The target is a response regulatory domain-containing protein from the Telluria group.

Target sequence: MSTQEPGAAAASPLRVLLLDDDPFMLALLEDMLDDLSERLGSVDVASATSAKAALALVGQAPRDLLVCDLSMPDMDGIEFLRLVAEGHYQGAVVLLSGMDAGVLRAAERLAMAQGLAILGACRKPVAPAALGELVAQALARRGP

Starting minibinder sequence: PPLTKAEVAEEIRRVGAERVAELRREGRDRKAEDVRRLAKFIAESPKGTAEELEEIKDILLEDA

Predicted complex (target, then binder):
Amino acid sequence: MSTQEPGAAAASPLRVLLLDDDPFMLALLEDMLDDLSERLGSVDVASATSAKAALALVGQAPRDLLVCDLSMPDMDGIEFLRLVAEGHYQGAVVLLSGMDAGVLRAAERLAMAQGLAILGACRKPVAPAALGELVAQALARRGP
Amino acid sequence: PPLTKAEVAEEIRRVGAERVAELRREGRDRKAEDVRRLAKFIAESPKGTAEELEEIKDILLEDA
Repeated sequence: MSTQEPGAAAASPLRVLLLDDDPFMLALLEDMLDDLSERLGSVDVASATSAKAALALVGQAPRDLLVCDLSMPDMDGIEFLRLVAEGHYQGAVVLLSGMDAGVLRAAERLAMAQGLAILGACRKPVAPAALGELVAQALARRGP
Repeated sequence: PPLTKAEVAEEIRRVGAERVAELRREGRDRKAEDVRRLAKFIAESPKGTAEELEEIKDILLEDA
């Protein structure tokens, strides 16, 4: 019986980018992802407090999952998503927001119309179990 | 004839403003502001097809 797991040795961390103008929210999401990595596998997390900074990070390295706050000033999150869609971003997206649920649905549909793979749209505060489910979906989407 | 993308986007601006006024009369200021911002964003830089924008317009007008 084989004791080797070659696929496990080849597994790369899920590359996550967090975009939220609130540093406290970024720290909270980072803690949740760290806890989840004990169960779901390694996660490589980068964080940005502005769309400009997030775009620079996307340009530096490929990402598997973008977690994007839509409640940022001047619709900065929506503009960010438009630009990554124009750049042919191939990973998944999760939307986070404190906005009205109906309006969040409209924003989700707009992002999908731009060609983005939206895994879910969640209102804040984000439950760790809900984030865990979305991370698992992003892992499954990245590689069968 | 079917509306163009630009015509649907301008309709989103108009009906968005009407929806905002309605929501404010109902005391739903948080949702009114969310609708205002999204409708303005779409109208200023419409993306997608005319049909997709029509669907988004319909969602914005729904009472969630």

All structures and outcomes here are computed predictions, and none has been checked by experiment.

## Candidate 1: E55L

Binder E55 rests against target R109 and forms a salt bridge with it, so what does E55L do? Predicted affinity decreases sharply, and the starting design remains the baseline. No reliable binding arrangement emerges, possibly because leucine cannot pair with the arginine's charge.

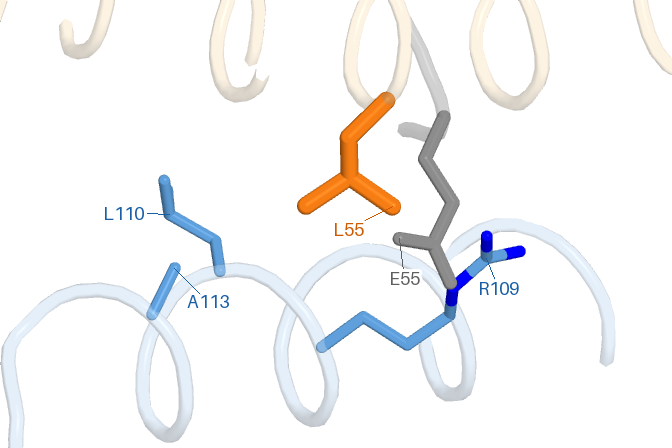
E55L near target R109, L110 and A113, with the old side chain gray, the new one orange and target residues blue. In every panel, a dashed line is a polar contact in that particular model; only those that persist from model to model count as bonds in the text.

## Candidate 2: L60F

What happens when L60F enlarges a binder leucine that lies against target A106? The predicted effect is strongly negative. The binder cannot be placed with confidence, perhaps because the ring is too bulky to sit so close to the target helix.

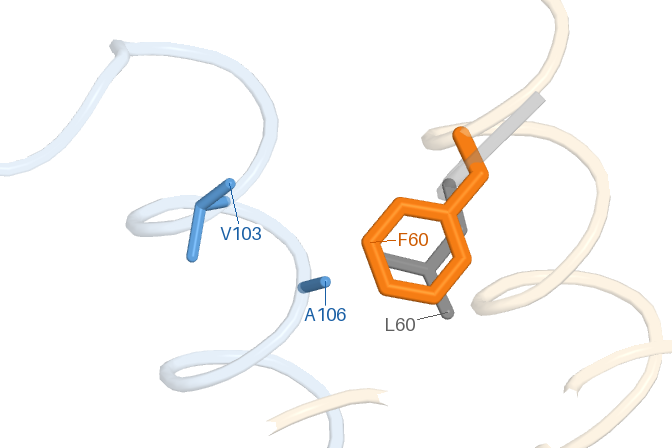
L60F with target V103 and A106.

## Candidate 3: E52K and A64Q

Binder E52 contacts target A113, while the binder's terminal A64 grazes target D100 and G102. How do E52K and A64Q fare together? The candidate is far inferior by the score. Its binding geometry is uncertain, and although placing a lysine near an arginine-bearing target helix may be unfavorable, neither substitution can be singled out.

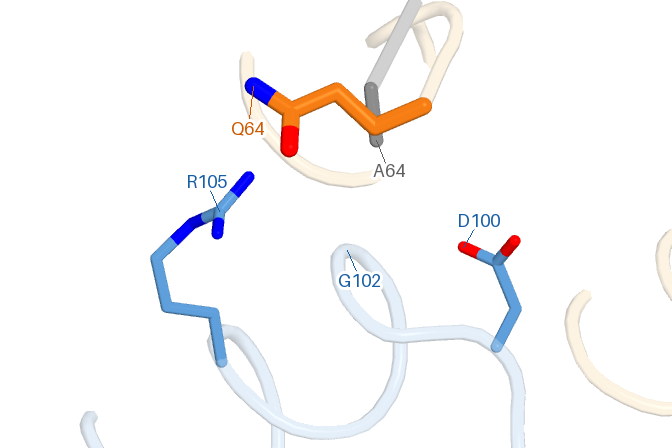
A64Q with target D100, G102 and R105.

## Candidate 4: F41R and I42F

In binder helix 2, F41 meets target I78, E79, R82 and L110, and its neighbor I42 also touches target L110. What follows from F41R with I42F? The pair is predicted to impair binding severely. No convincing complex results, which may reflect a lost ring at one position, crowding at the other, or both.

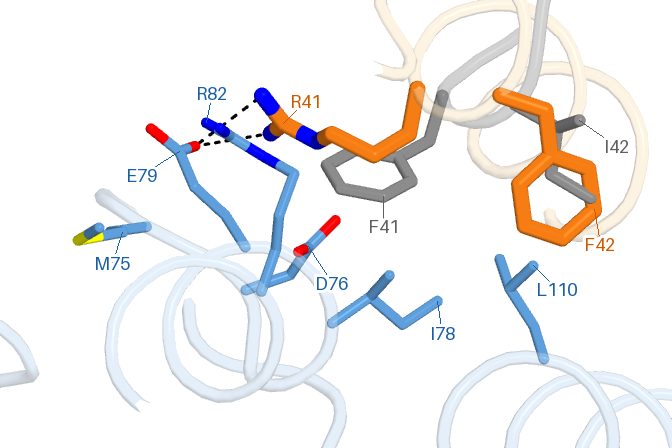
F41R and I42F with target I78, E79, R82 and L110.

## Candidate 5: R30E and S45T

Binder R30 has no stable target contact, and binder S45, in a loop, only brushes target R82. What do R30E and S45T do? Predicted affinity increases, and both enter the baseline. Neither new residue contacts the target consistently, and binder F41 no longer leans on target R82. These contacts do not explain the gain.

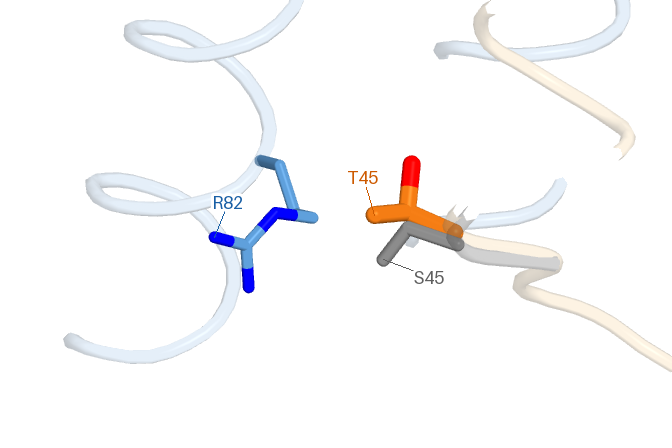
S45T beside target R82.

## Candidate 6: F41A

Binder F41 now lies against target M75, I78, E79 and L110. How does F41A compare? It is inferior to the baseline by the score. Alanine only grazes target I78, suggesting that this largely nonpolar patch needs a larger side chain to cover it.

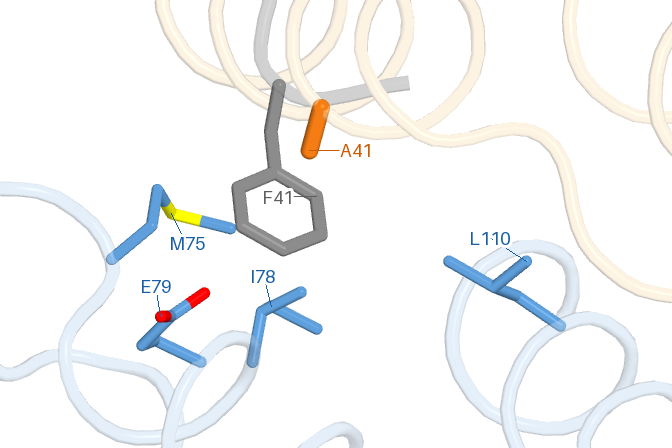
F41A with target M75, I78, E79 and L110.

## Candidate 7: F41W and I56E

What if F41W changes the ring on that patch while I56E replaces a binder contact with target R109 and L110? Predicted affinity decreases greatly. With no dependable structure, the cause is unclear: tryptophan may be too large, or glutamate may be costly to bury beside a leucine.

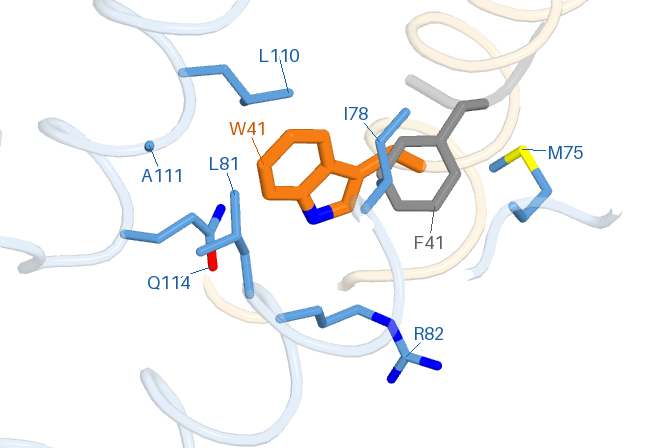
F41W with target M75, I78, R82 and L110.

## Candidate 8: K31E and F41E

Binder K31 forms a salt bridge with target D100, and binder F41 covers the patch around target I78. What comes of K31E plus F41E? The predicted effect is strongly negative. The binder's placement is unresolved, but repulsion from target D100 and a charge on the nonpolar patch are both plausible causes.

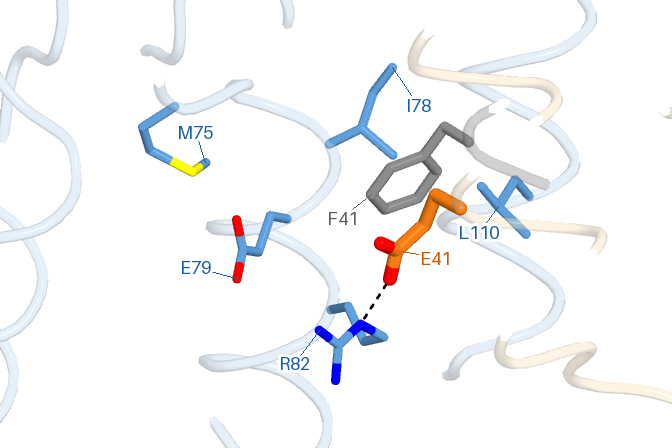
F41E with target M75, I78, E79 and L110.

## Candidate 9: K47A

Binder loop residue K47 makes a salt bridge with target E86 and touches target Q114. What does K47A do? It is predicted to improve binding and joins the baseline. Alanine keeps the Q114 contact. Elsewhere, binder K31 gains contact with target V103, and binder R37 loses its hydrogen bond to the target M72 backbone. The lysine sits near positively charged target R82 in the starting design, so relief from repulsion may outweigh the lost salt bridge.

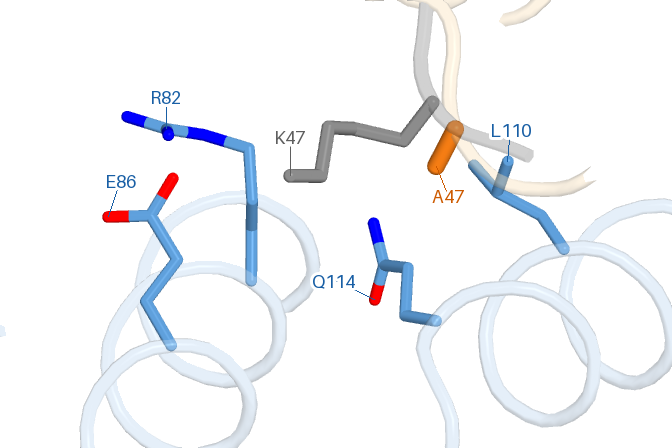
K47A with target R82, E86, L110 and Q114.

## Candidate 10: F41Y

How does the binder respond when F41Y adds a hydroxyl to the ring touching target M75, I78, E79 and L110? The predicted effect is positive, and Y41 is carried forward. Tyrosine retains those contacts and hydrogen-bonds to target E79, while binder R37 regains its bond to target M72. The ring probably suits the nonpolar surface, and the hydroxyl its acidic edge.

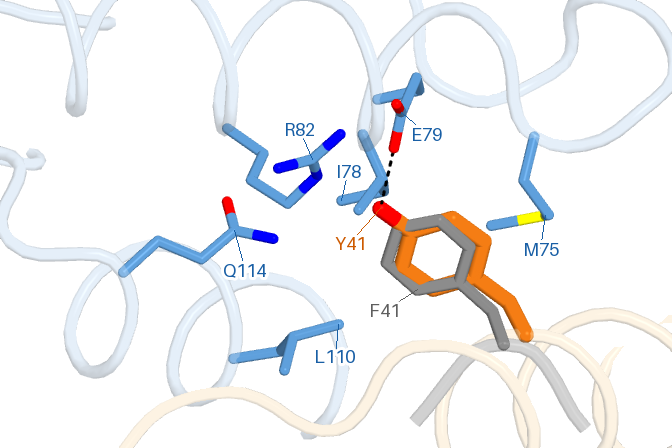
F41Y with target M75, I78, E79 and L110.

## Candidate 11: I59T

In binder helix 3, I59 rests on target R105, A106 and R109. What is the effect of I59T? Predicted affinity is essentially unchanged, and the baseline keeps I59. Threonine touches the same residues and adds a hydrogen bond to target R109, which may offset its smaller nonpolar surface.

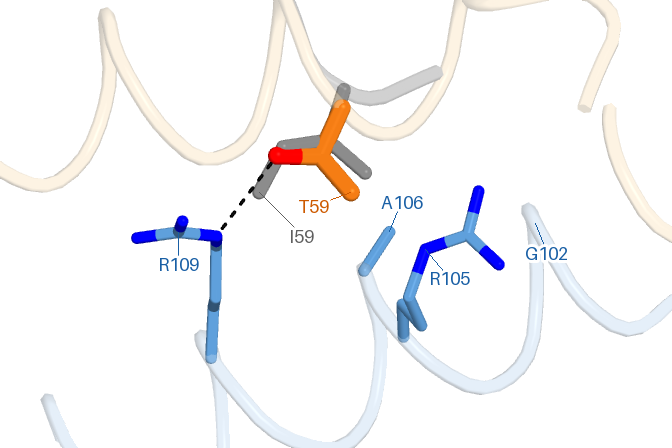
I59T with target R105, A106 and R109.

## Candidate 12: E55L and I56V

Binder E55 pairs with the charge of target R109, while binder I56 contacts target R109 and L110. Where do E55L and I56V leave the design? It is far inferior by the score. Leucine touches R109 without a salt bridge, and valine reaches only L110. A looser hold on the arginine is a likely cause, consistent with the earlier result for E55L alone.

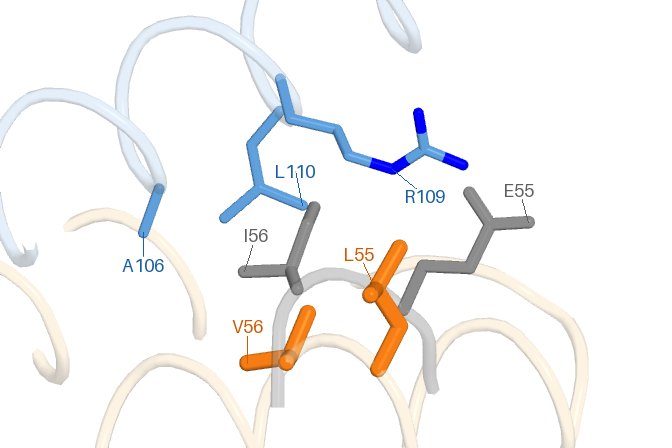
E55L and I56V with target A106, R109 and L110.

## Candidate 13: L38S

Binder L38 nestles against target V103, A106 and A107. What does L38S change? Predicted affinity decreases steeply. Serine only skims target M75, M99 and V103, and other binder contacts disappear: K31 with target V103, E52 with target A113, and the Y41 hydrogen bond to target E79. The leucine's nonpolar bulk appears to help seat the wider interface.

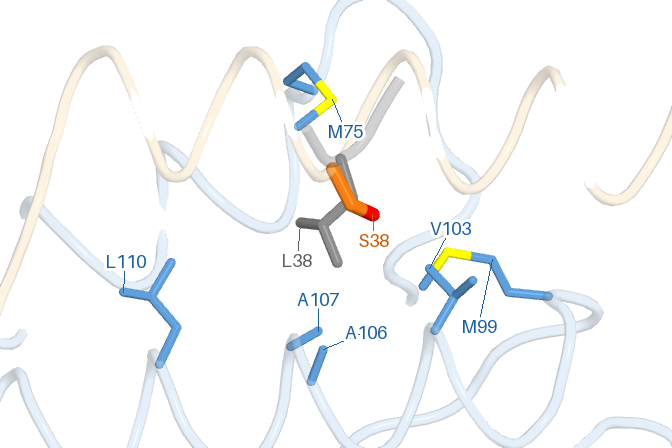
L38S with target M75, M99, V103, A106 and A107.

## Candidate 14: I59D

What if I59D puts an acid where binder I59 meets target R105, A106 and R109? The substitution is predicted to impair binding. Aspartate still touches R105 and A106 and forms a salt bridge with R109. Binder Y41, A47 and I56 gain contacts, but binder D34, L38 and E52 lose links to target D100, V103 and A113, respectively. The new charge pair may come at the expense of the overall fit.

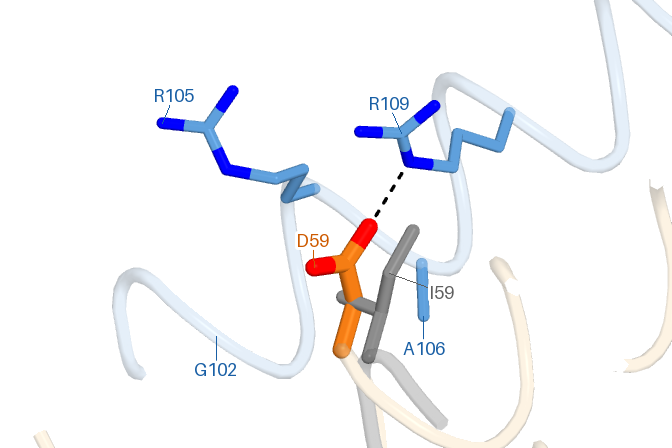
I59D with target R105, A106 and R109.

## Candidate 15: T45S and A47K

In the current baseline, binder T45 rests on target R82, and binder A47 on target Q114. What happens when T45S and A47K restore the original loop? The predicted effect is negative. Serine scarcely reaches R82, and lysine keeps the Q114 contact but brings its positive charge near R82. Binder E52 gains a salt bridge to target R109, while binder K31 loses contact with target V103. Repulsion would fit the earlier K47A result, though serine may contribute too.

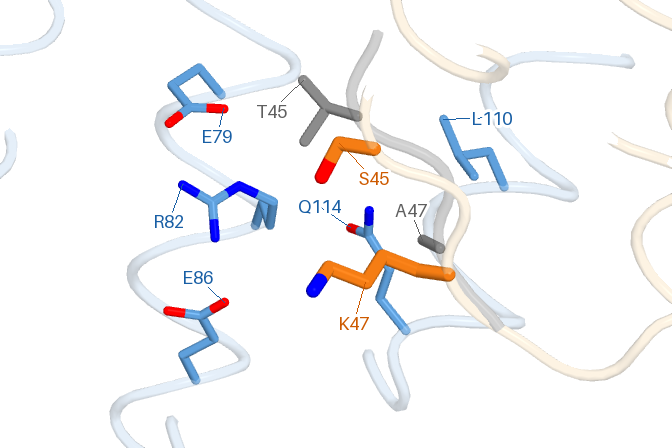
T45S and A47K with target R82, E86 and Q114.

## Candidate 16: V35I and Y41F

Binder V35 lightly touches target V103, and binder Y41 hydrogen-bonds to target E79. How does V35I with Y41F perform? Predicted affinity decreases. Isoleucine makes fuller contact with V103, while phenylalanine keeps the ring contacts without the hydrogen bond. Given the earlier F41Y result, the missing hydroxyl is a likely factor, but the effect of V35I alone is unknown.

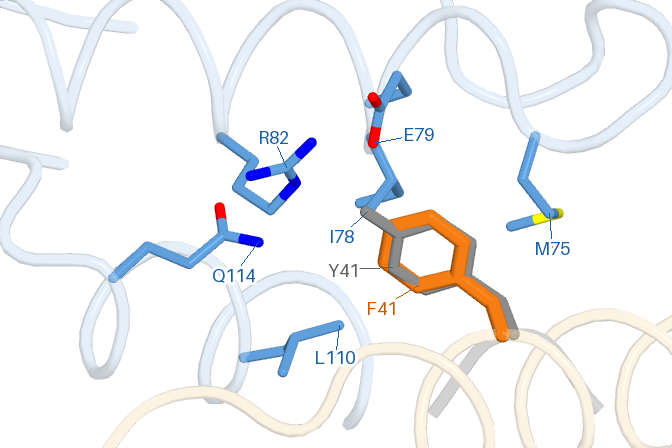
Y41F with target M75, I78, E79 and L110.

## Candidate 17: G48S

Binder loop residue G48 makes only glancing contact with target A113. What does G48S bring? It is predicted to impair binding greatly. Serine finds no lasting partner, binder Y41 loses both its packing and its hydrogen bond with target E79, and binder E52 leaves target A113. Glycine may permit a loop shape that positions both neighboring helices.

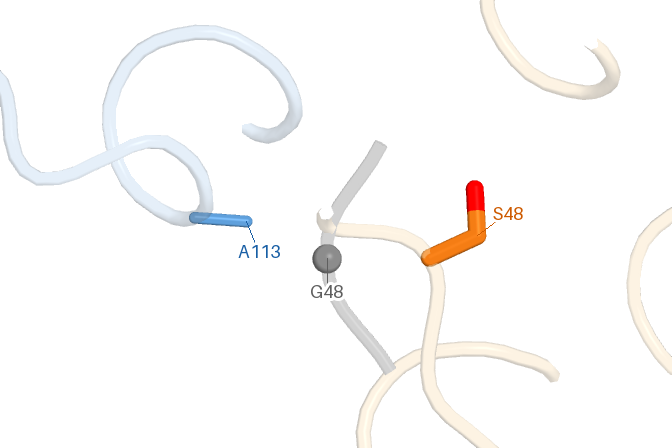
G48S beside target A113.

## What the target wants from a binder

The best design is candidate 10, which carries R30E, F41Y, S45T and K47A and is far superior to the start by the score.

Final sequence: PPLTKAEVAEEIRRVGAERVAELRREGRDEKAEDVRRLAKYIAETPAGTAEELEEIKDILLEDA

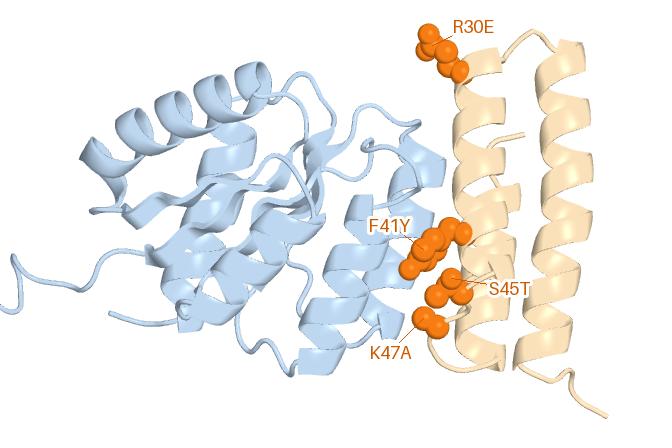
The final complex, with the target pale blue, the binder pale orange and side chains that differ from the start as orange spheres.

The predictions favor a nonpolar core, with binder L38, I42, I56 and L60 against the target helix bearing V103, A106, A107 and L110. At binder position 41, tyrosine is the best residue tried, covering target M75, I78 and L110 while hydrogen-bonding to target E79. Position 59 accepts isoleucine or threonine about equally.

Around this core, the favored design pairs binder K31, E55 and E62 with target D100, R109 and R105, respectively, although only E55 is probed alone. Binder D34 and R37 add hydrogen bonds to the target backbone. In the binder loop, the predictions prefer alanine over lysine at 47 and glycine over serine at 48, while E30 and T45 are supported only as a pair.

The predictions argue against shrinking binder positions 38 or 41, putting phenylalanine at 60, or trading the acid at 55 for leucine. They also caution against judging a side chain by its salt bridge alone: binder K47 and D59 can each form one, yet an uncharged residue gives higher predicted affinity at both positions.